# Shaping a nanobody against a hemerythrin-like protein

The target is a hemerythrin-like domain-containing protein from Gammaproteobacteria, and the sequence here may cover just one domain. Its binding site lies on helices, where hydrophobic side chains sit among acidic and polar ones.

Target sequence: MYTLEELQEQNNEISALCNVLAVLLEHPELRTNAFVCELLKRFREKVWMHLVFEDNPIYSELARHPDQAFSAVAEAFHDSAKEIRKRFAHYVKHACDPAAEQDLGEARAIIALIRERLAYESEQVFPLVRAHQQAGWRRD

Starting nanobody, 115 residues: QVQLQESGGGLVQAGGSLRLSCAASGSTVSKAWITWYRQAPGKQREWVATMFPSGVALYASSVEGRFTLSRDNAKNTVYLQMNSLKPEDTAVYYCNLLKGLKSYWGQGTQVTVSS

Computed backbone of the complex, before any changes:
Amino acid sequence: MYTLEELQEQNNEISALCNVLAVLLEHPELRTNAFVCELLKRFREKVWMHLVFEDNPIYSELARHPDQAFSAVAEAFHDSAKEIRKRFAHYVKHACDPAAEQDLGEARAIIALIRERLAYESEQVFPLVRAHQQAGWRRD
Amino acid sequence: QVQLQESGGGLVQAGGSLRLSCAASGSTVSKAWITWYRQAPGKQREWVATMFPSGVALYASSVEGRFTLSRDNAKNTVYLQMNSLKPEDTAVYYCNLLKGLKSYWGQGTQVTVSS
């Protein structure tokens, strides 16, 4: 189970990788097949670990919250993470196949989706979770 | 106080189209996650699609290619264009606005697709 600080560090690291990948996608002369494939695999692993653990530790507590508004946050995050992971796994499999045609539009879409999740976490979720930890959760 | 009002539901033949609207007050749709859910009688609520603040949209595989989200920031409204409707799309459709750690729901709008 990751702490809030560890989730924040993962968020920062994944955000930095998004920036690197976005630059590589806009500059075809900087891309190499093997290097880009390795970055995408590492990026997918980090995103997968982040979305899975965030769904479990923090949002499991929210899902059990008496106020149904908080449990709906957990559901929305779970549903979106499931679809993002599915699209990403499919893209990475094709991007690393030397016979497959690159879909830069899909790559940009996936990066945008991940950025949306990370921005919401940093701007709206992590500050509120931190404030609730200092004041105590109802279950704590 | 955040309030959401869905509209645009109705009865339509299979293969037809409808456009649902979710008009918000008390919060700005362009700064929130706006999600459509649907619930058929006797079934659990199903996630349909989410519009993110940037305007990027994510769809459930069951509706991708047939449904399209759009947004009018001046009217503070999100739209769900539903094309090629099937009888299995019959449900009450709910708009949800996610801000901070809380979400808000409208009353829902009924969509009925006859075969």

Numbering runs sequentially along each chain, not by an antibody scheme. Each design mutates the baseline, the best nanobody so far. All structures and binding effects here come from computation, not measurement.

At the start, the nanobody's CDR1 loop rests Trp33 on the target's Phe77, Arg117 and Tyr120. CDR2 covers the target's Leu113 and Glu116, while CDR3 reaches its Phe70, Val73 and Leu128.

## Design 1: W33H/P53K/L98A

Should W33H/P53K/L98A be adopted, the model expects the target to be held far more weakly. Trp33 and Leu98 both pack against the target's Tyr120, while Pro53 only grazes its Glu116. Shrinking both large side chains may remove too much support, but with no reliable pose, the cause stays open.

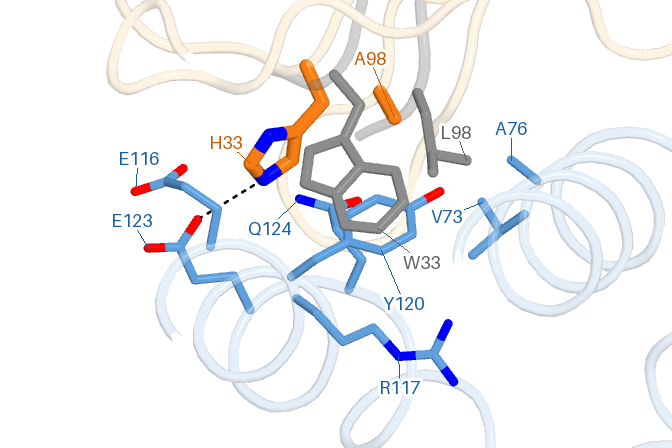
W33H and L98A near the target's Val73, Arg117 and Tyr120, with old side chains gray, new ones orange and target residues blue. Each close-up shows one of several predicted models, with close polar atoms joined by dashes; the text follows the consensus of the predictions, so the two can differ.

## Design 2: P53V/L98T/G100I

After P53V/L98T/G100I, the nanobody shows a large predicted loss in affinity, and the model cannot place it reliably. Threonine offers less hydrophobic surface than Leu98 gives the target's Val73 and Tyr120. Isoleucine could crowd the spot where Gly100's backbone hydrogen-bonds to the target's Tyr120 and Gln124. Neither these nor P53V can be blamed individually.

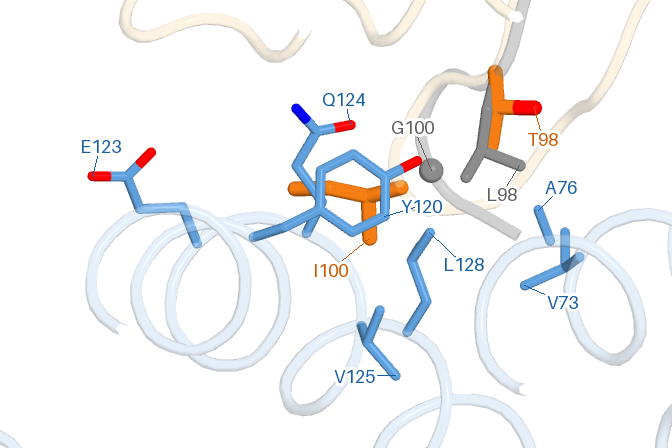
G100I and L98T, overlaid on the earlier pose, near the target's Val73, Tyr120 and Gln124.

## Design 3: F52Y/V56I/S103A

For F52Y/V56I/S103A, the model reports improved binding. Tyr52 keeps phenylalanine's contacts with the target's Leu113 and Glu116, and the longer Ile56 reaches Ala112 as well as Leu113. Where Ser103 only brushed the target, Ala103 forms a backbone-to-backbone hydrogen bond with its Ala69.

Elsewhere, Leu98 picks up the target's Ala76, Leu101 its Leu62, and Ser54 a backbone hydrogen bond to its Glu116. A snugger overall fit may explain the gain, and all three mutations enter the baseline.

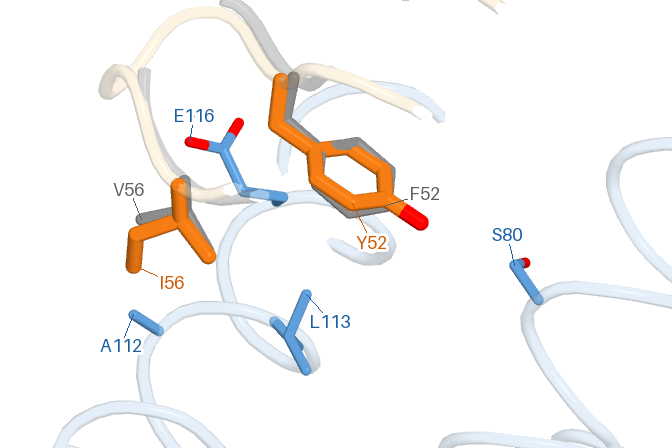
F52Y and V56I beside the target's Ala112, Leu113 and Glu116.

## Design 4: K102I

The computed verdict on K102I is essentially unchanged binding. Isoleucine packs on the target's Phe70 as lysine does, though neighboring Leu101 loses touch with that ring. The positive charge seems dispensable here, but the baseline keeps Lys102.

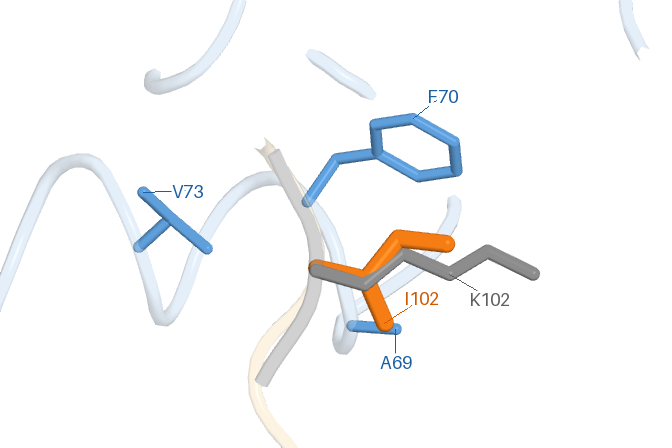
K102I next to the target's Ala69, Phe70 and Val73.

## Design 5: Y52F/A103S

In the Y52F/A103S variant, modelled binding is much weaker than in the baseline. Both mutations restore starting residues, yet Phe52 still touches the target's Leu113 and Glu116, and Ser103 keeps the backbone bond to its Ala69. Leu98 loses the target's Ala76, which hardly explains so large a drop.

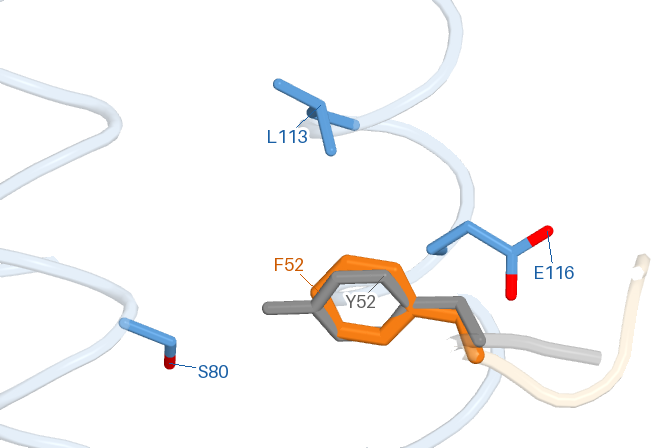
Y52F beside the target's Ser80, Leu113 and Glu116.

## Design 6: L101F

Should L101F be adopted, the predicted hold on the target becomes far weaker. Leu101 nestles among the target's Leu62, Phe70, Val125 and Leu128. Phenylalanine is also hydrophobic, but its rigid ring may fit this cluster poorly. There is no trustworthy pose to confirm that.

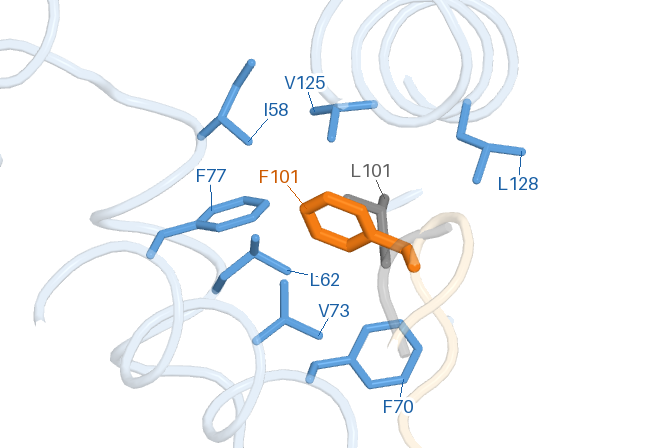
L101F, overlaid on the earlier pose, among the target's Leu62, Phe70, Val125 and Leu128.

## Design 7: L58Y/G100A

After L58Y/G100A, computed affinity falls far below the baseline, with no dependable pose. Leu58 packs on the target's Glu83 and Leu113, and Gly100 bonds through its backbone to the target's Tyr120 and Gln124. Both mutations add bulk, so crowding at either spot is plausible.

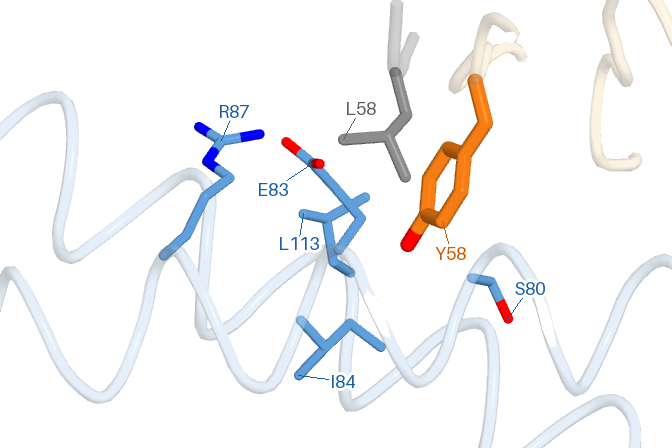
L58Y near the target's Ser80, Glu83, Ile84 and Leu113.

## Design 8: Y52F/I56L

For Y52F/I56L, the model reports about the same binding. Phe52 retains the target's Leu113 and Glu116, and Leu56 covers its Ala112 and Leu113 just as isoleucine does. The tyrosine hydroxyl looks optional, which points toward A103S in design 5, although that mutation is not tested alone. The baseline stays put.

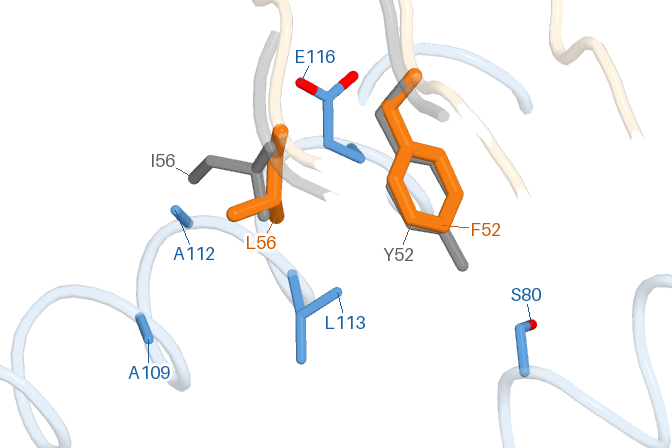
I56L and Y52F against the target's Ala112, Leu113 and Glu116.

## Design 9: W33H

The predicted verdict on W33H is improved binding. Histidine keeps tryptophan's packing on the target's Phe77 and Tyr120 but gives up Arg117. A smaller, more polar ring may suit this partly charged patch, though no new contact explains the gain. His33 joins the baseline.

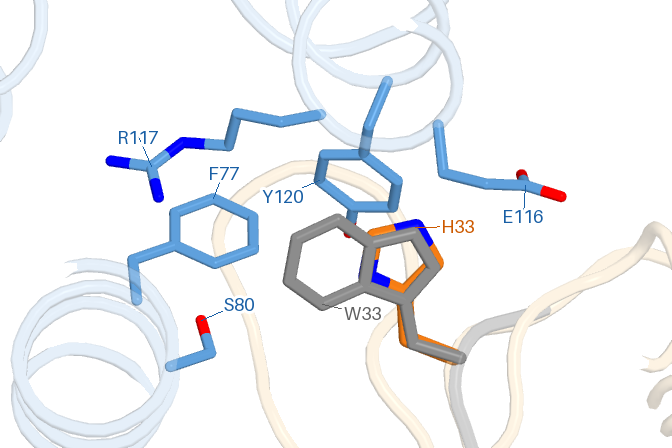
W33H near the target's Phe77, Arg117 and Tyr120.

## Design 10: G100N/K102M

In the G100N/K102M variant, the computed interaction is much weaker. Asn100 only skims the target's Gln124, without glycine's backbone bonds, and Met102 loses lysine's hold on the target's Ala69 and Phe70. Framework Trp47 gains some packing, but Tyr52 leaves the target's Leu113.

Every replacement of Gly100 so far accompanies a large predicted loss. That suggests the loop needs glycine's small size or flexibility, though other mutations are always present.

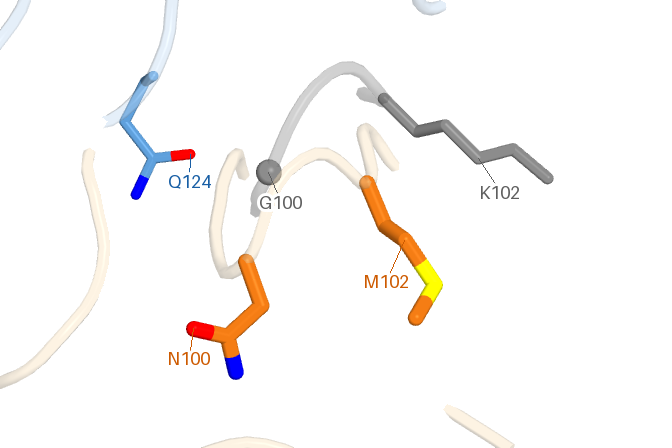
G100N and K102M, with the old binder overlaid on the new pose, and the target's Gln124.

## Design 11: L101A

Should L101A be adopted, the model expects a far weaker grip. Alanine's methyl group is too short to replace leucine among the target's Leu62, Phe70, Val125 and Leu128. No reliable pose emerges, suggesting that this baseline depends on that hydrophobic anchor.

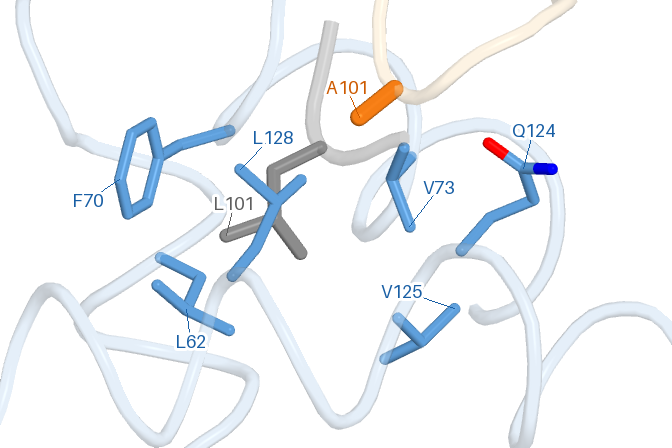
L101A amid the target's Leu62, Phe70, Val125 and Leu128.

## Design 12: L101N

After L101N, the nanobody shows a predicted loss in affinity. Asparagine is close to leucine in size but polar, and it leaves the hydrophobic cluster for the target's Ala131. The pose shifts, breaking the salt bridge from framework Arg45 to the target's Glu75. Extra packing by Trp47 apparently cannot compensate.

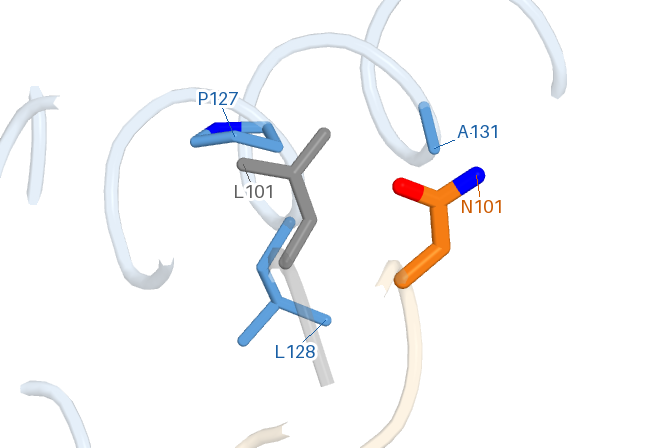
L101N near the target's Pro127, Leu128 and Ala131, with the old binder overlaid on the new pose.

## Design 13: N96V/L98A/L101A

For N96V/L98A/L101A, the model reports severely impaired binding. Position 96 has no lasting target contact before or after. Both leucines give up their hydrophobic packing, leaving Ala98 grazing the target's Gln124 and Ala101 its Pro127 and Leu128. Tyr52 and Leu58 also lose the target's Leu113. Given design 11, L101A could be enough to explain this.

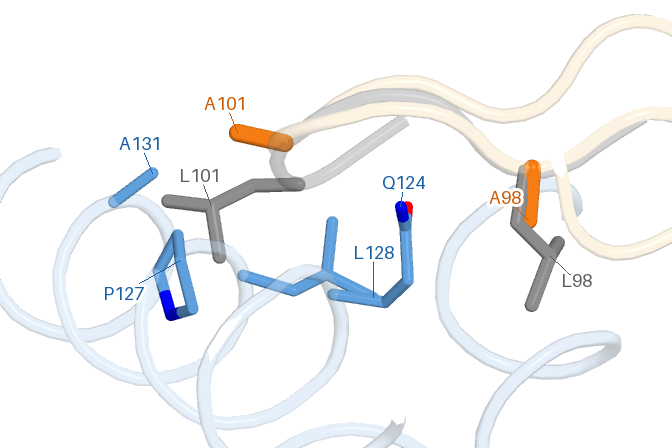
L101A and L98A near the target's Gln124, Pro127 and Leu128, with the old binder overlaid on the new pose.

## Design 14: L98A

The computed verdict on L98A is roughly unchanged binding. Leucine's packing on the target's Val73, Phe77 and Tyr120 fades to light contact. Meanwhile, framework Tyr37 gains hydrogen bonds to the target's Asp79 and the backbone of Glu75, and Trp47 reaches its Ser80, perhaps offsetting the loss. The baseline retains Leu98.

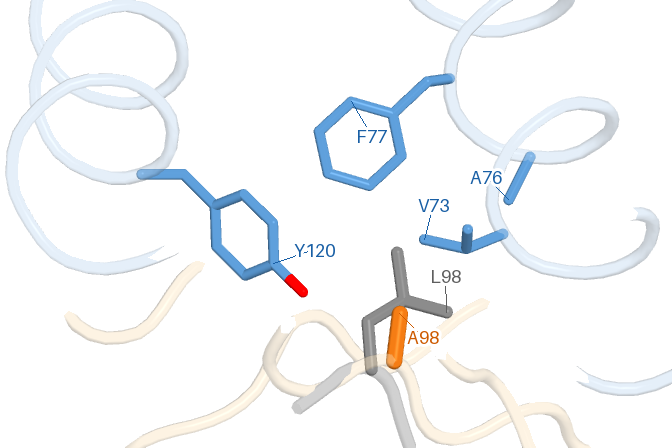
L98A facing the target's Val73, Ala76, Phe77 and Tyr120.

## Design 15: P53K/L101A

In the P53K/L101A variant, predicted binding is stronger than in the baseline. Where proline barely met the target's Glu116, Lys53 makes a backbone hydrogen bond to it and a salt bridge to Glu123. Ala101 leaves the hydrophobic cluster and bonds through its backbone to the target's His132.

The pose shifts. His33 gains hydrogen bonds to the target's Glu123 and Gln124, while Arg45 loses its salt bridge and Ile56 leaves the target's Leu113. Since L101A alone fares badly, Lys53 probably supports an arrangement that no longer needs the leucine anchor. Both mutations are carried forward.

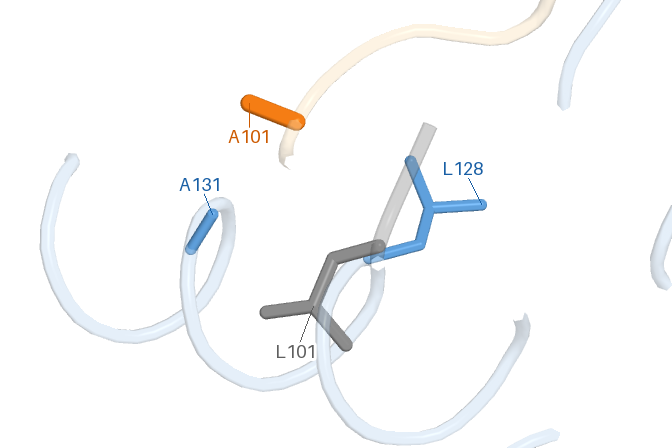
L101A near the target's Leu128 and Ala131, with the old binder overlaid on the new pose.

## Design 16: S54H/L98R

Should S54H/L98R be adopted, the modelled hold on the target weakens sharply, leaving no credible pose. Ser54 hydrogen-bonds to the target's Glu116, where histidine may be too bulky. Leu98 now sits among the target's Val73, Tyr120, Val125 and Leu128, an awkward home for arginine's charge. Either could be responsible.

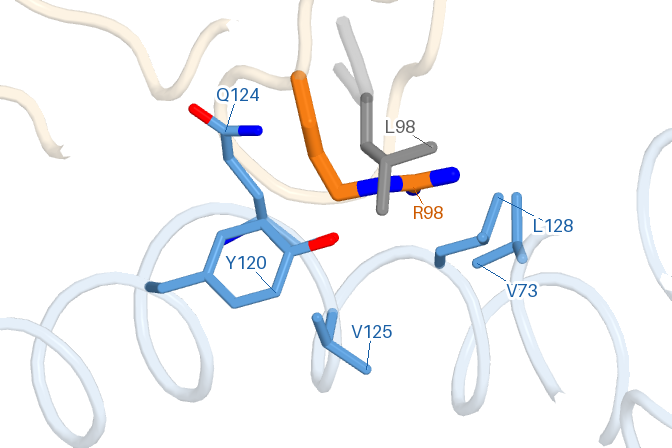
L98R, overlaid on the earlier pose, among the target's Val73, Tyr120, Val125 and Leu128.

## The final nanobody

The best overall is design 15, carrying W33H/F52Y/P53K/V56I/L101A/S103A. It is predicted to bind far better than the starting nanobody, and its interface is modelled with confidence.

Final sequence: QVQLQESGGGLVQAGGSLRLSCAASGSTVSKAHITWYRQAPGKQREWVATMYKSGIALYASSVEGRFTLSRDNAKNTVYLQMNSLKPEDTAVYYCNLLKGAKAYWGQGTQVTVSS

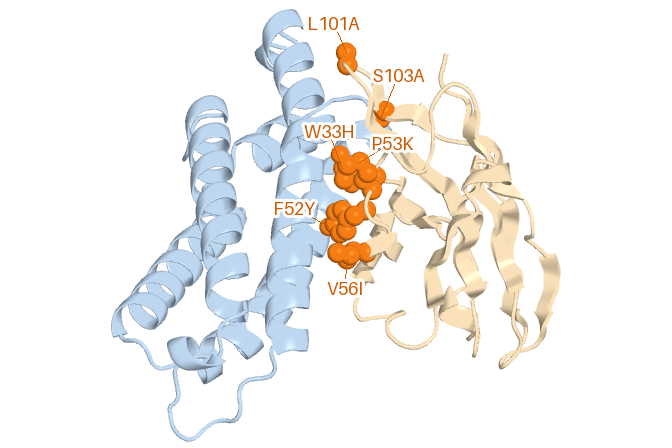
The final complex, with the target pale blue, the binder pale orange and side chains that differ from the start as orange spheres.

## What this target wants

The predictions favor polar partners for the target's Glu116, Glu123 and Gln124: histidine at binder position 33, lysine at 53 and serine at 54. Nearby, they favor an aromatic ring at 52 and aliphatic side chains at 56 and 58, covering the target's Ala112 and Leu113. Framework Tyr37 and Trp47 add packing around the target's Ala76.

In CDR3, the favored residues are leucine at 98, against the target's Val73, Tyr120 and Leu128, glycine at 100 and alanine at 103. Position 101 depends on context: leucine suits the original pose, while alanine does well only alongside Lys53.

The predictions argue against phenylalanine or asparagine at 101 in the original pose and, less directly, against bulk at 54, 58 or 100 and charge at 98. They also favor judging combinations as a whole: W33H, P53K and L98A each appear in a design that holds or improves, yet together they fare far worse.